Side-chain changes in a nanobody against a BrnT family toxin

The target is a BrnT family toxin from Betaproteobacteria: MKYEFDPVKNASNIIKHGLSLEDAQWLEWETAYILEDTRKAYPERRYQALGLIEERLHMLVFCMPDSQTIRVISLRKANRREVKIYAENS

The starting nanobody, numbered sequentially rather than by an antibody scheme, is: EVQLVESGGGLVQPGGSLTLSCAASGFTLDNKFTAWYRQAPGKKRELVAGIILDGLTYYMDSVKGRFTISRDNAKNSVYLQMNSLRAEDTAVYYCATTISRFWFSVKNEAQYDLWGQGTLVTVSS

The two are predicted to dock like this:
């Protein structure tokens, strides 16, 4: 599984959330909860994942340019509502 | 109306190969969360492999490197290629999917709301 990101978006993510998009590679996919984002007609399918990085829940927004590549769009720590969603679906 | 139908099961010797097929009707498998489960006699049903989204895949540890899950959207089917088969792979194999738009985890068996009838794989000398 390859991870990629736009360097401009990475810089913005560090400013906004204090996290490099590179950290998405450490997300635990086996225990992650995933939702397709259908709220808008995006040019590509876009997904949200609630998953653990170093035992802390994060929200990852991503798309898949191909079956072996994850393009990371944003990464932040999960908020209280998202932690509740994760706990209720576990 | 909507259903999943598995096929390709049978009797095979240890070290052999089989391809299981799961054909969907009444809906499309494209971007759905689809998995193969198996149940050996007297055991709990367990996740074998899953394919979700545009091709993200998961495998249980004991089948990694031997089994490959794939999806053919044109044939509206999911496959499980099983190589280097062992006696402990003997089980009824089920295909399962969900059309839910709720938060989903591949390991959450309860979220799969459509199941096939199963196909028997027997690995024996």
């Amino acid at each position: 599984m390859k991870y990629e990101f736009d360097p401009v978006k990475n810089a913005s993510n560090i400013i906004k959330h204090g996290l490099s998009l590179e950290d998405a590679q450490w997300l635990e996919w086996e225990t992650a909860y995933i939702l397709e984002d259908t709220r808008k007609a995006y040019p590509e399918r876009r997904y949200q994942a609630l998953g653990l990085i170093e035992e802390r829940l994060h929200m990852l927004v991503f798309c898949m340019p191909d079956s072996q590549t994850i393009r990371v769009i944003s990464l932040r720590k999960a908020n209280r509502r998202e932690v509740k969603i994760y706990a209720e679906n576990s | 109306e909507v259903q999943l139908v598995e096929s390709g099961g049978g009797l095979v010797q240890p070290g052999g190969s089989l391809t299981l097929s799961c054909a969907a009707s009444g809906f499309t498998l494209d971007n759905k969360f689809t998995a193969w489960y198996r149940q050996a006699p007297g055991k709990k049903r367990e996740l074998v492999a899953g394919i979700i989204l545009d091709g993200l895949t998961y495998y249980m540890d004991s089948v990694k490197g031997r089994f490959t899950i794939s999806r053919d959207n044109a044939k509206n089917s999911v496959y499980l290629q099983m190589n280097s088969l062992r006696a402990e792979d003997t089980a009824v194999y089920y295909c399962a999917t969900t059309i839910s738009r709720f938060w989903f985890s591949v390991k959450n068996e309860a979220q799969y709301d459509l199941w096939g009838q199963g196909t028997l794989v027997t690995v024996s000398s």

Every structure and binding effect described here is computed, not measured.

What does threonine in place of the binder's Trp103 do? Predicted affinity falls. In the starting design, this CDR3 tryptophan lies against a broad patch of the target that includes Tyr33, Ile34, Leu35, Gln48, Leu50 and Ile85. Threonine is probably too small and polar to cover such a largely hydrophobic surface, though the mutant cannot be placed reliably on the target. The starting design remains the running best.

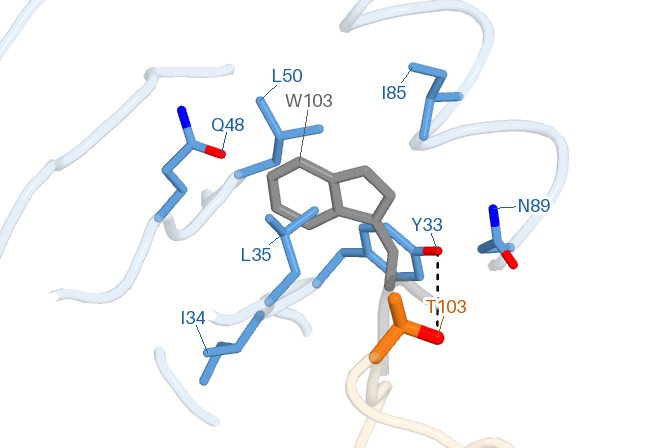
Threonine (orange) in place of Trp103 (gray), with target residues in blue, including Tyr33, Ile34, Leu35, Leu50 and Ile85. In every panel, a dashed line is a polar contact in that particular model; the text goes by what most predictions agree on, which may be fewer bonds.

How does the binder fare with proline in place of Phe104, next along CDR3? It loses predicted affinity. The backbone of Phe104 forms a hydrogen bond with the backbone of target Ile34, in a strand. Proline lacks an amide hydrogen and restricts backbone shape, so it may disrupt this pairing, but there is no dependable model of the mutant complex to confirm that.

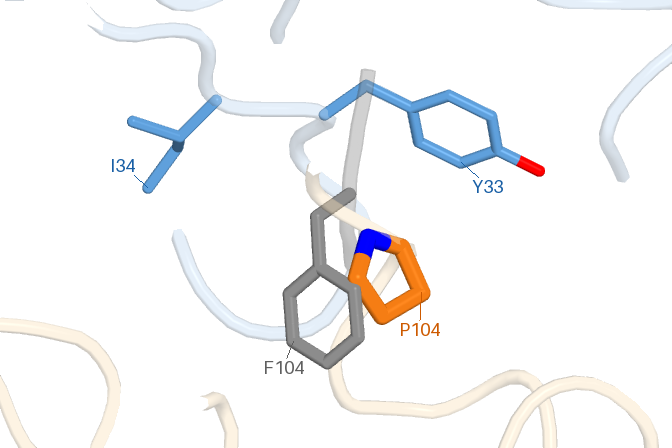
Proline in place of Phe104, beside target Tyr33 and Ile34.

What follows from glutamate in place of Asp30, in the binder's CDR1? Predicted affinity stays about the same, and the change is not kept. Aspartate forms a salt bridge with target Arg45, whereas the longer glutamate finds no steady partner. Binder Asn31 also loses its hydrogen bond to target Glu36, so neither link appears essential here.

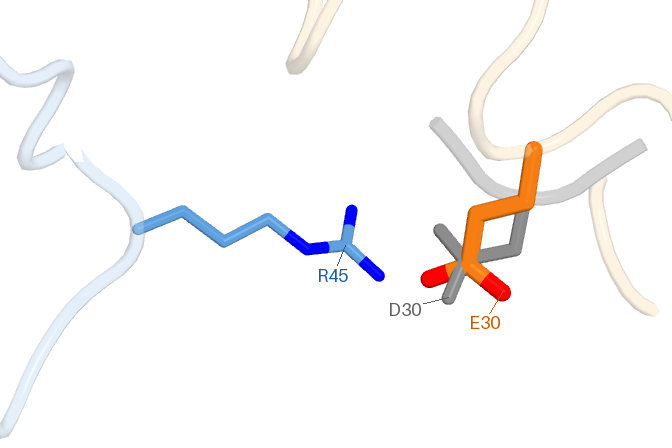
Glutamate in place of Asp30, with target Arg45.

What happens with alanine in place of Ser105, in the binder's CDR3? Predicted affinity drops. Serine hydrogen-bonds to the backbone of target Ala32 and rests against target Tyr33. Alanine has no hydroxyl to offer, which is a plausible cause, although the mutant's position on the target is uncertain.

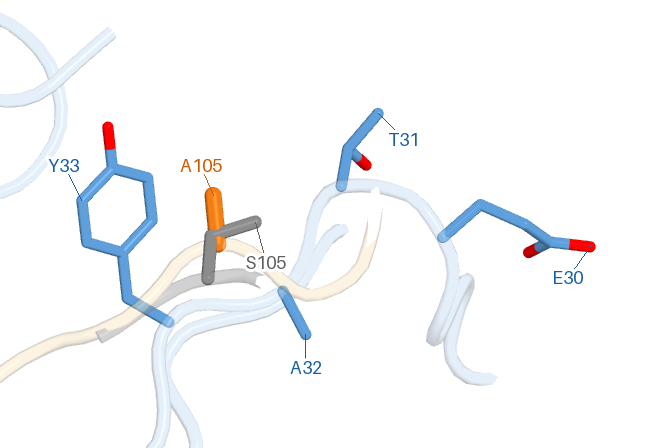
Alanine in place of Ser105, alongside target Glu30, Thr31, Ala32 and Tyr33.

Does threonine in place of Ile52, in the binder's CDR2, make a difference? Predicted affinity falls sharply. Isoleucine only grazes target Ile34, and the mutant has no trustworthy bound arrangement, so direct contacts do not explain the size of the loss. The hydrophobic side chain may instead support the shape of the binder's own loop.

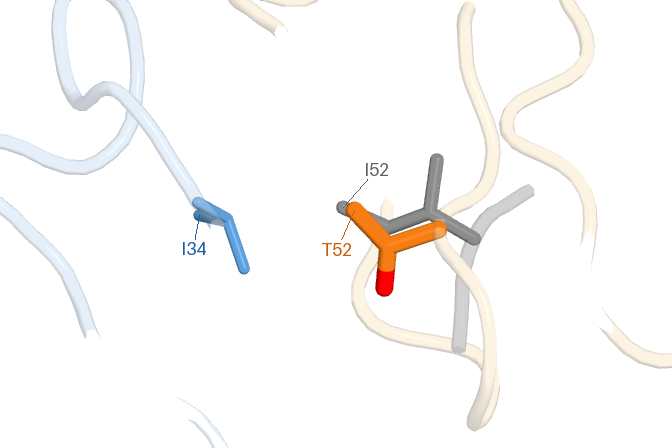
Threonine in place of Ile52, near target Ile34.

What is the effect of leucine in place of the binder's Phe104? Predicted affinity holds level, and the starting design is still the running best. Leucine preserves the backbone hydrogen bond with target Ile34. Set beside the proline result, this suggests that the position needs a suitable backbone more than an aromatic ring.

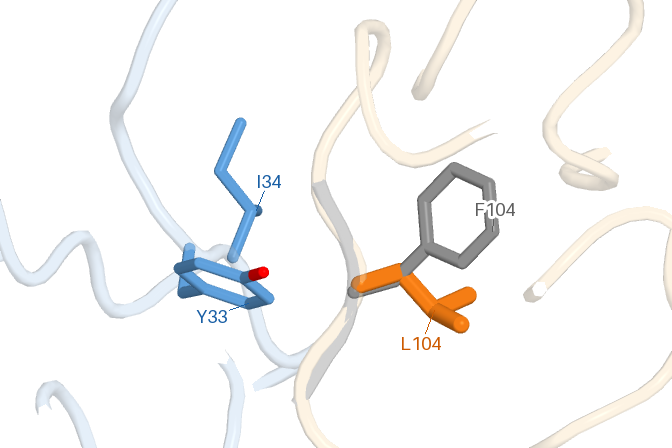
Leucine in place of Phe104, beside target Tyr33 and Ile34.

How does the binder respond to methionine in place of Leu56, in CDR2? Predicted affinity rises sharply, and this mutant becomes the running best. Leucine sits against target Trp29 and Met64, while methionine keeps those contacts and also reaches target Met1 and Ile70. Its longer, flexible, unbranched chain seems to fit this hydrophobic patch more fully. Nearby, binder Asp54 now nestles against target Tyr47.

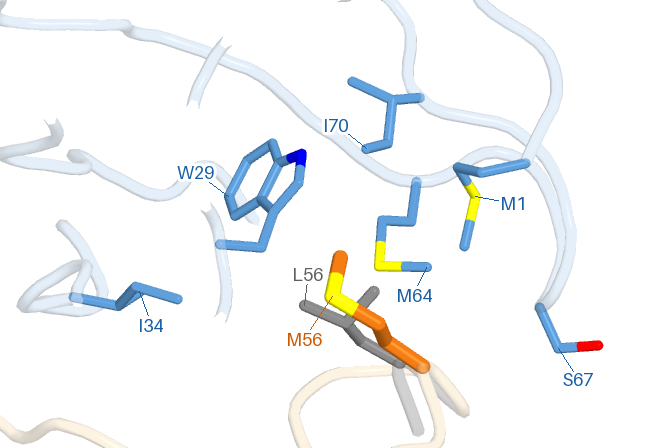
Methionine in place of Leu56, among target residues including Met1, Trp29, Met64 and Ile70.

With Met56 carried forward, what does arginine in place of the binder's Phe102 do? Predicted affinity rises, and the change joins the running best. In this CDR3 position, phenylalanine only brushes target Ile34, Leu35 and Asn89, and arginine makes similarly faint contact with Ile34 and Leu35. The neighbouring binder Arg101, however, gains a hydrogen bond to the backbone of target Glu36. The benefit may therefore be indirect, arising from how the loop sits.

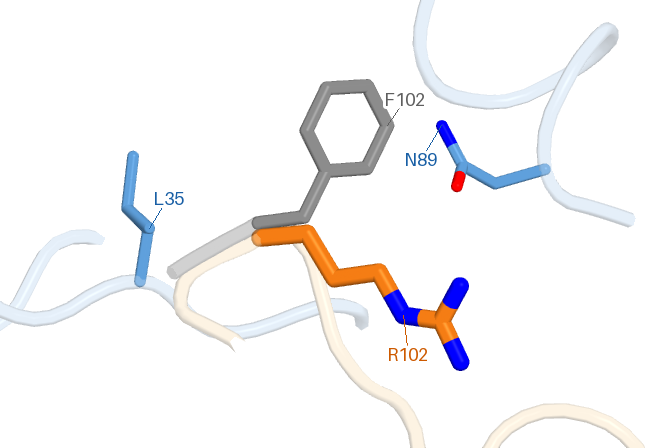
Arginine in place of Phe102, with target Leu35 and Asn89.

What comes of glycine in place of Asn31, in the binder's CDR1? Predicted affinity falls, so asparagine stays. In the running best, it hydrogen-bonds to target Glu36 and Tyr47 and leans on target Arg45. Glycine has no side chain and retains only a glancing contact with Arg45. The missing bonds, or a looser loop, may account for the loss in this setting.

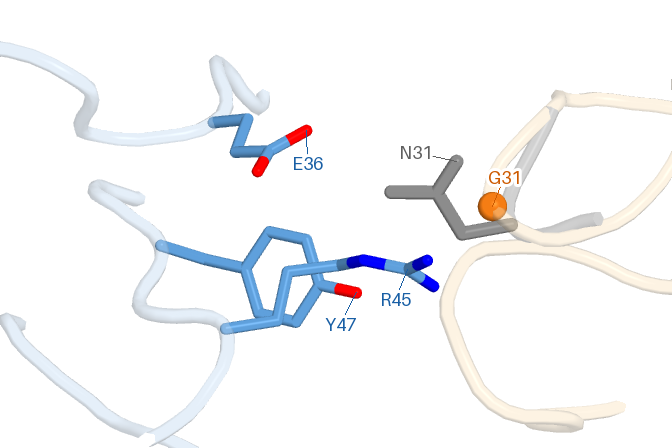
Glycine in place of Asn31, with target Glu36, Arg45 and Tyr47.

How does serine in place of the binder's Ile52 compare with the running best? Predicted affinity goes down. Both residues merely skim target Ile34, but their neighbours are affected: binder Leu53 loses contact with target Phe62 and Met64, and binder Asp54 loses its salbridge with target Arg45. New contacts, such as Asp54 against target Phe62, apparently do not compensate. As with threonine, a small polar residue seems to support CDR2 less well.

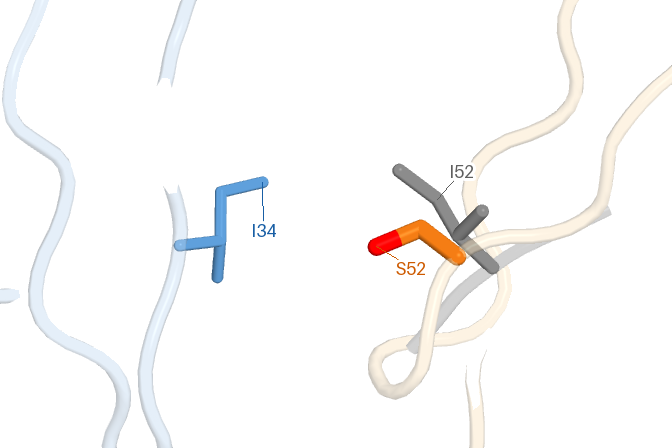
Serine in place of Ile52, near target Ile34.

What about tryptophan in place of the binder's Arg102? The result is a fall in predicted affinity, and arginine is retained. Neither side chain does more than brush target Ile34 and Leu35, but with tryptophan, binder Arg101 loses its hydrogen bond to the backbone of target Glu36. That bond was also absent with phenylalanine, which supports the idea that position 102 acts through its neighbour.

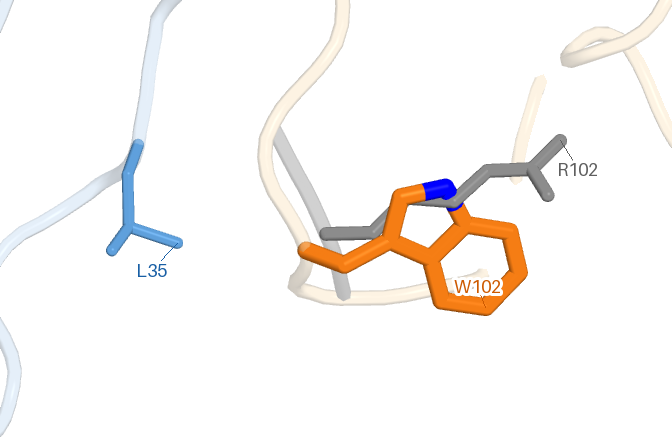
Tryptophan in place of Arg102, next to target Leu35.

Does serine in place of the binder's Asp30 alter anything? Predicted affinity falls. The salt bridge with target Arg45 gives way to a faint touch, and binder Asn31 loses its hydrogen bond to target Tyr47. Glutamate also gave up the bridge, in the starting design, yet had no clear cost. A negative charge near Arg45 may thus matter more than a fixed pairing.

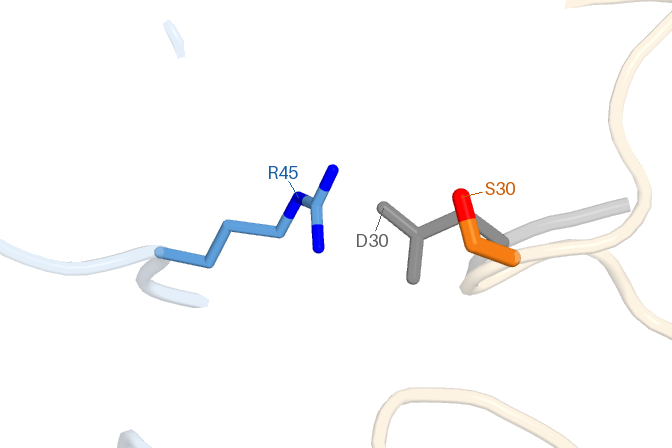
Serine in place of Asp30, with target Arg45.

What does alanine in place of the binder's Phe104 do? Predicted affinity rises, making this mutant the running best. The backbone hydrogen bond to target Ile34 persists, again suggesting that the ring is dispensable. The contacts do not explain the gain, since none is added and binder Asp54 loses its salt bridge with target Arg45.

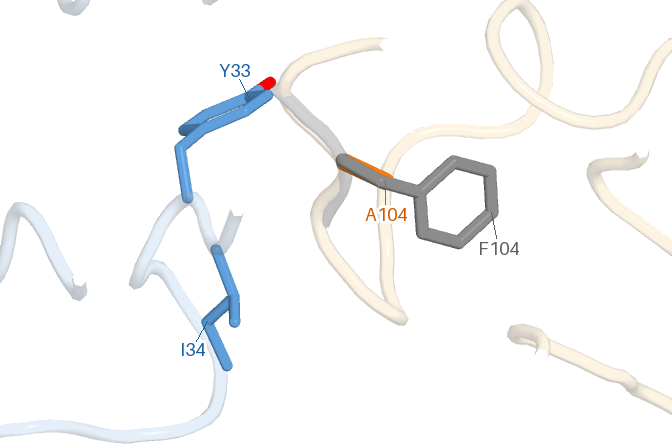
Alanine in place of Phe104, beside target Tyr33 and Ile34.

Now that the binder carries Ala104, how does glycine in place of Asn31 fare? Predicted affinity is essentially unchanged, and the running best stands. The hydrogen bonds to target Glu36 and Tyr47 vanish as before, but binder Asp54 regains its salt bridge with target Arg45. That may offset the loss. When glycine was tried earlier, the bridge was already present and offered nothing to recover.

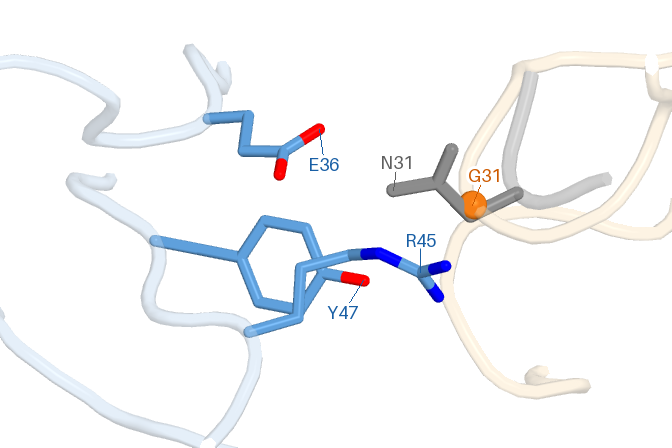
Glycine in place of Asn31, shown with target Glu36, Arg45 and Tyr47.

And serine in place of the binder's Asn31? Predicted affinity stays about level, so this change is not carried forward. Serine still rests on target Arg45 but lacks asparagine's hydrogen bonds to target Glu36 and Tyr47, perhaps because it is shorter. The salt bridge between binder Asp54 and target Arg45 returns here too, consistent with the same trade.

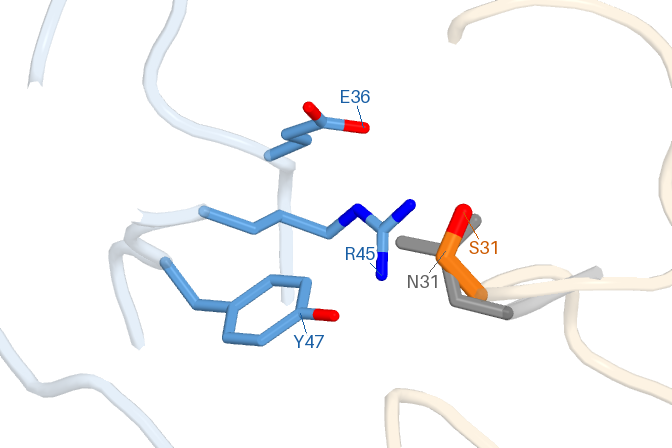
Serine in place of Asn31, with target Glu36, Arg45 and Tyr47.

What results from leucine in place of the binder's Ala104? There is no clear shift in predicted affinity, and alanine stays. The backbone bond to target Ile34 survives, although binder Arg101 loses its contact with target Leu35 and its hydrogen bond to the backbone of target Glu36, so that bond is not always decisive. Leucine has roughly matched both phenylalanine and alanine, which argues against a simple rule of size here.

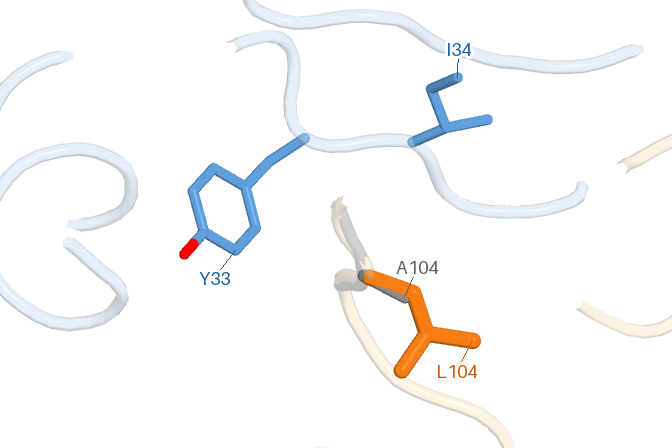
Leucine in place of Ala104, beside target Tyr33 and Ile34.

The best design overall has methionine in place of Leu56, arginine in place of Phe102 and alanine in place of Phe104, and its predicted affinity is far above that of the start. Its sequence is: EVQLVESGGGLVQPGGSLTLSCAASGFTLDNKFTAWYRQAPGKKRELVAGIILDGMTYYMDSVKGRFTISRDNAKNSVYLQMNSLRAEDTAVYYCATTISRRWASVKNEAQYDLWGQGTLVTVSS

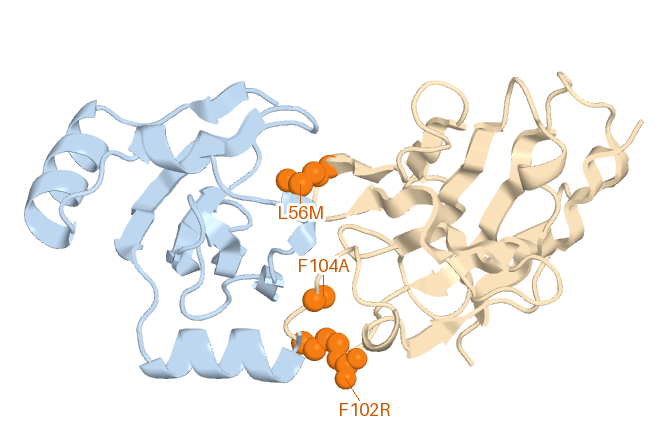
The whole final complex, with the target pale blue, the binder pale orange and the side chains that differ from the start as orange spheres.

Against this target, the predictions favor a binder whose CDR3 lies along the strand running from target Tyr33 to Glu36. That means a large aromatic residue at binder position 103 to cover the hydrophobic surface, and a small hydroxyl-bearing one at 105 to bond with the target backbone. Position 104 needs a backbone able to pair with target Ile34, and alanine is enough. At 102, arginine does better than either aromatic tried, possibly by helping to position binder Arg101.

In CDR2, the predictions favor the hydrophobic reach of methionine at 56, toward target Met1, Trp29 and Met64, and isoleucine at 52, which probably steadies binder Leu53 against target Phe62 and Met64. In CDR1, they favor an acidic residue at 30 near target Arg45, while the value of asparagine at 31 depends on the rest of the design. The changes to avoid, because they lower predicted affinity, are small polar residues at 52 or 103, proline at 104, tryptophan at 102, and removal of the hydroxyl at 105 or the charge at 30.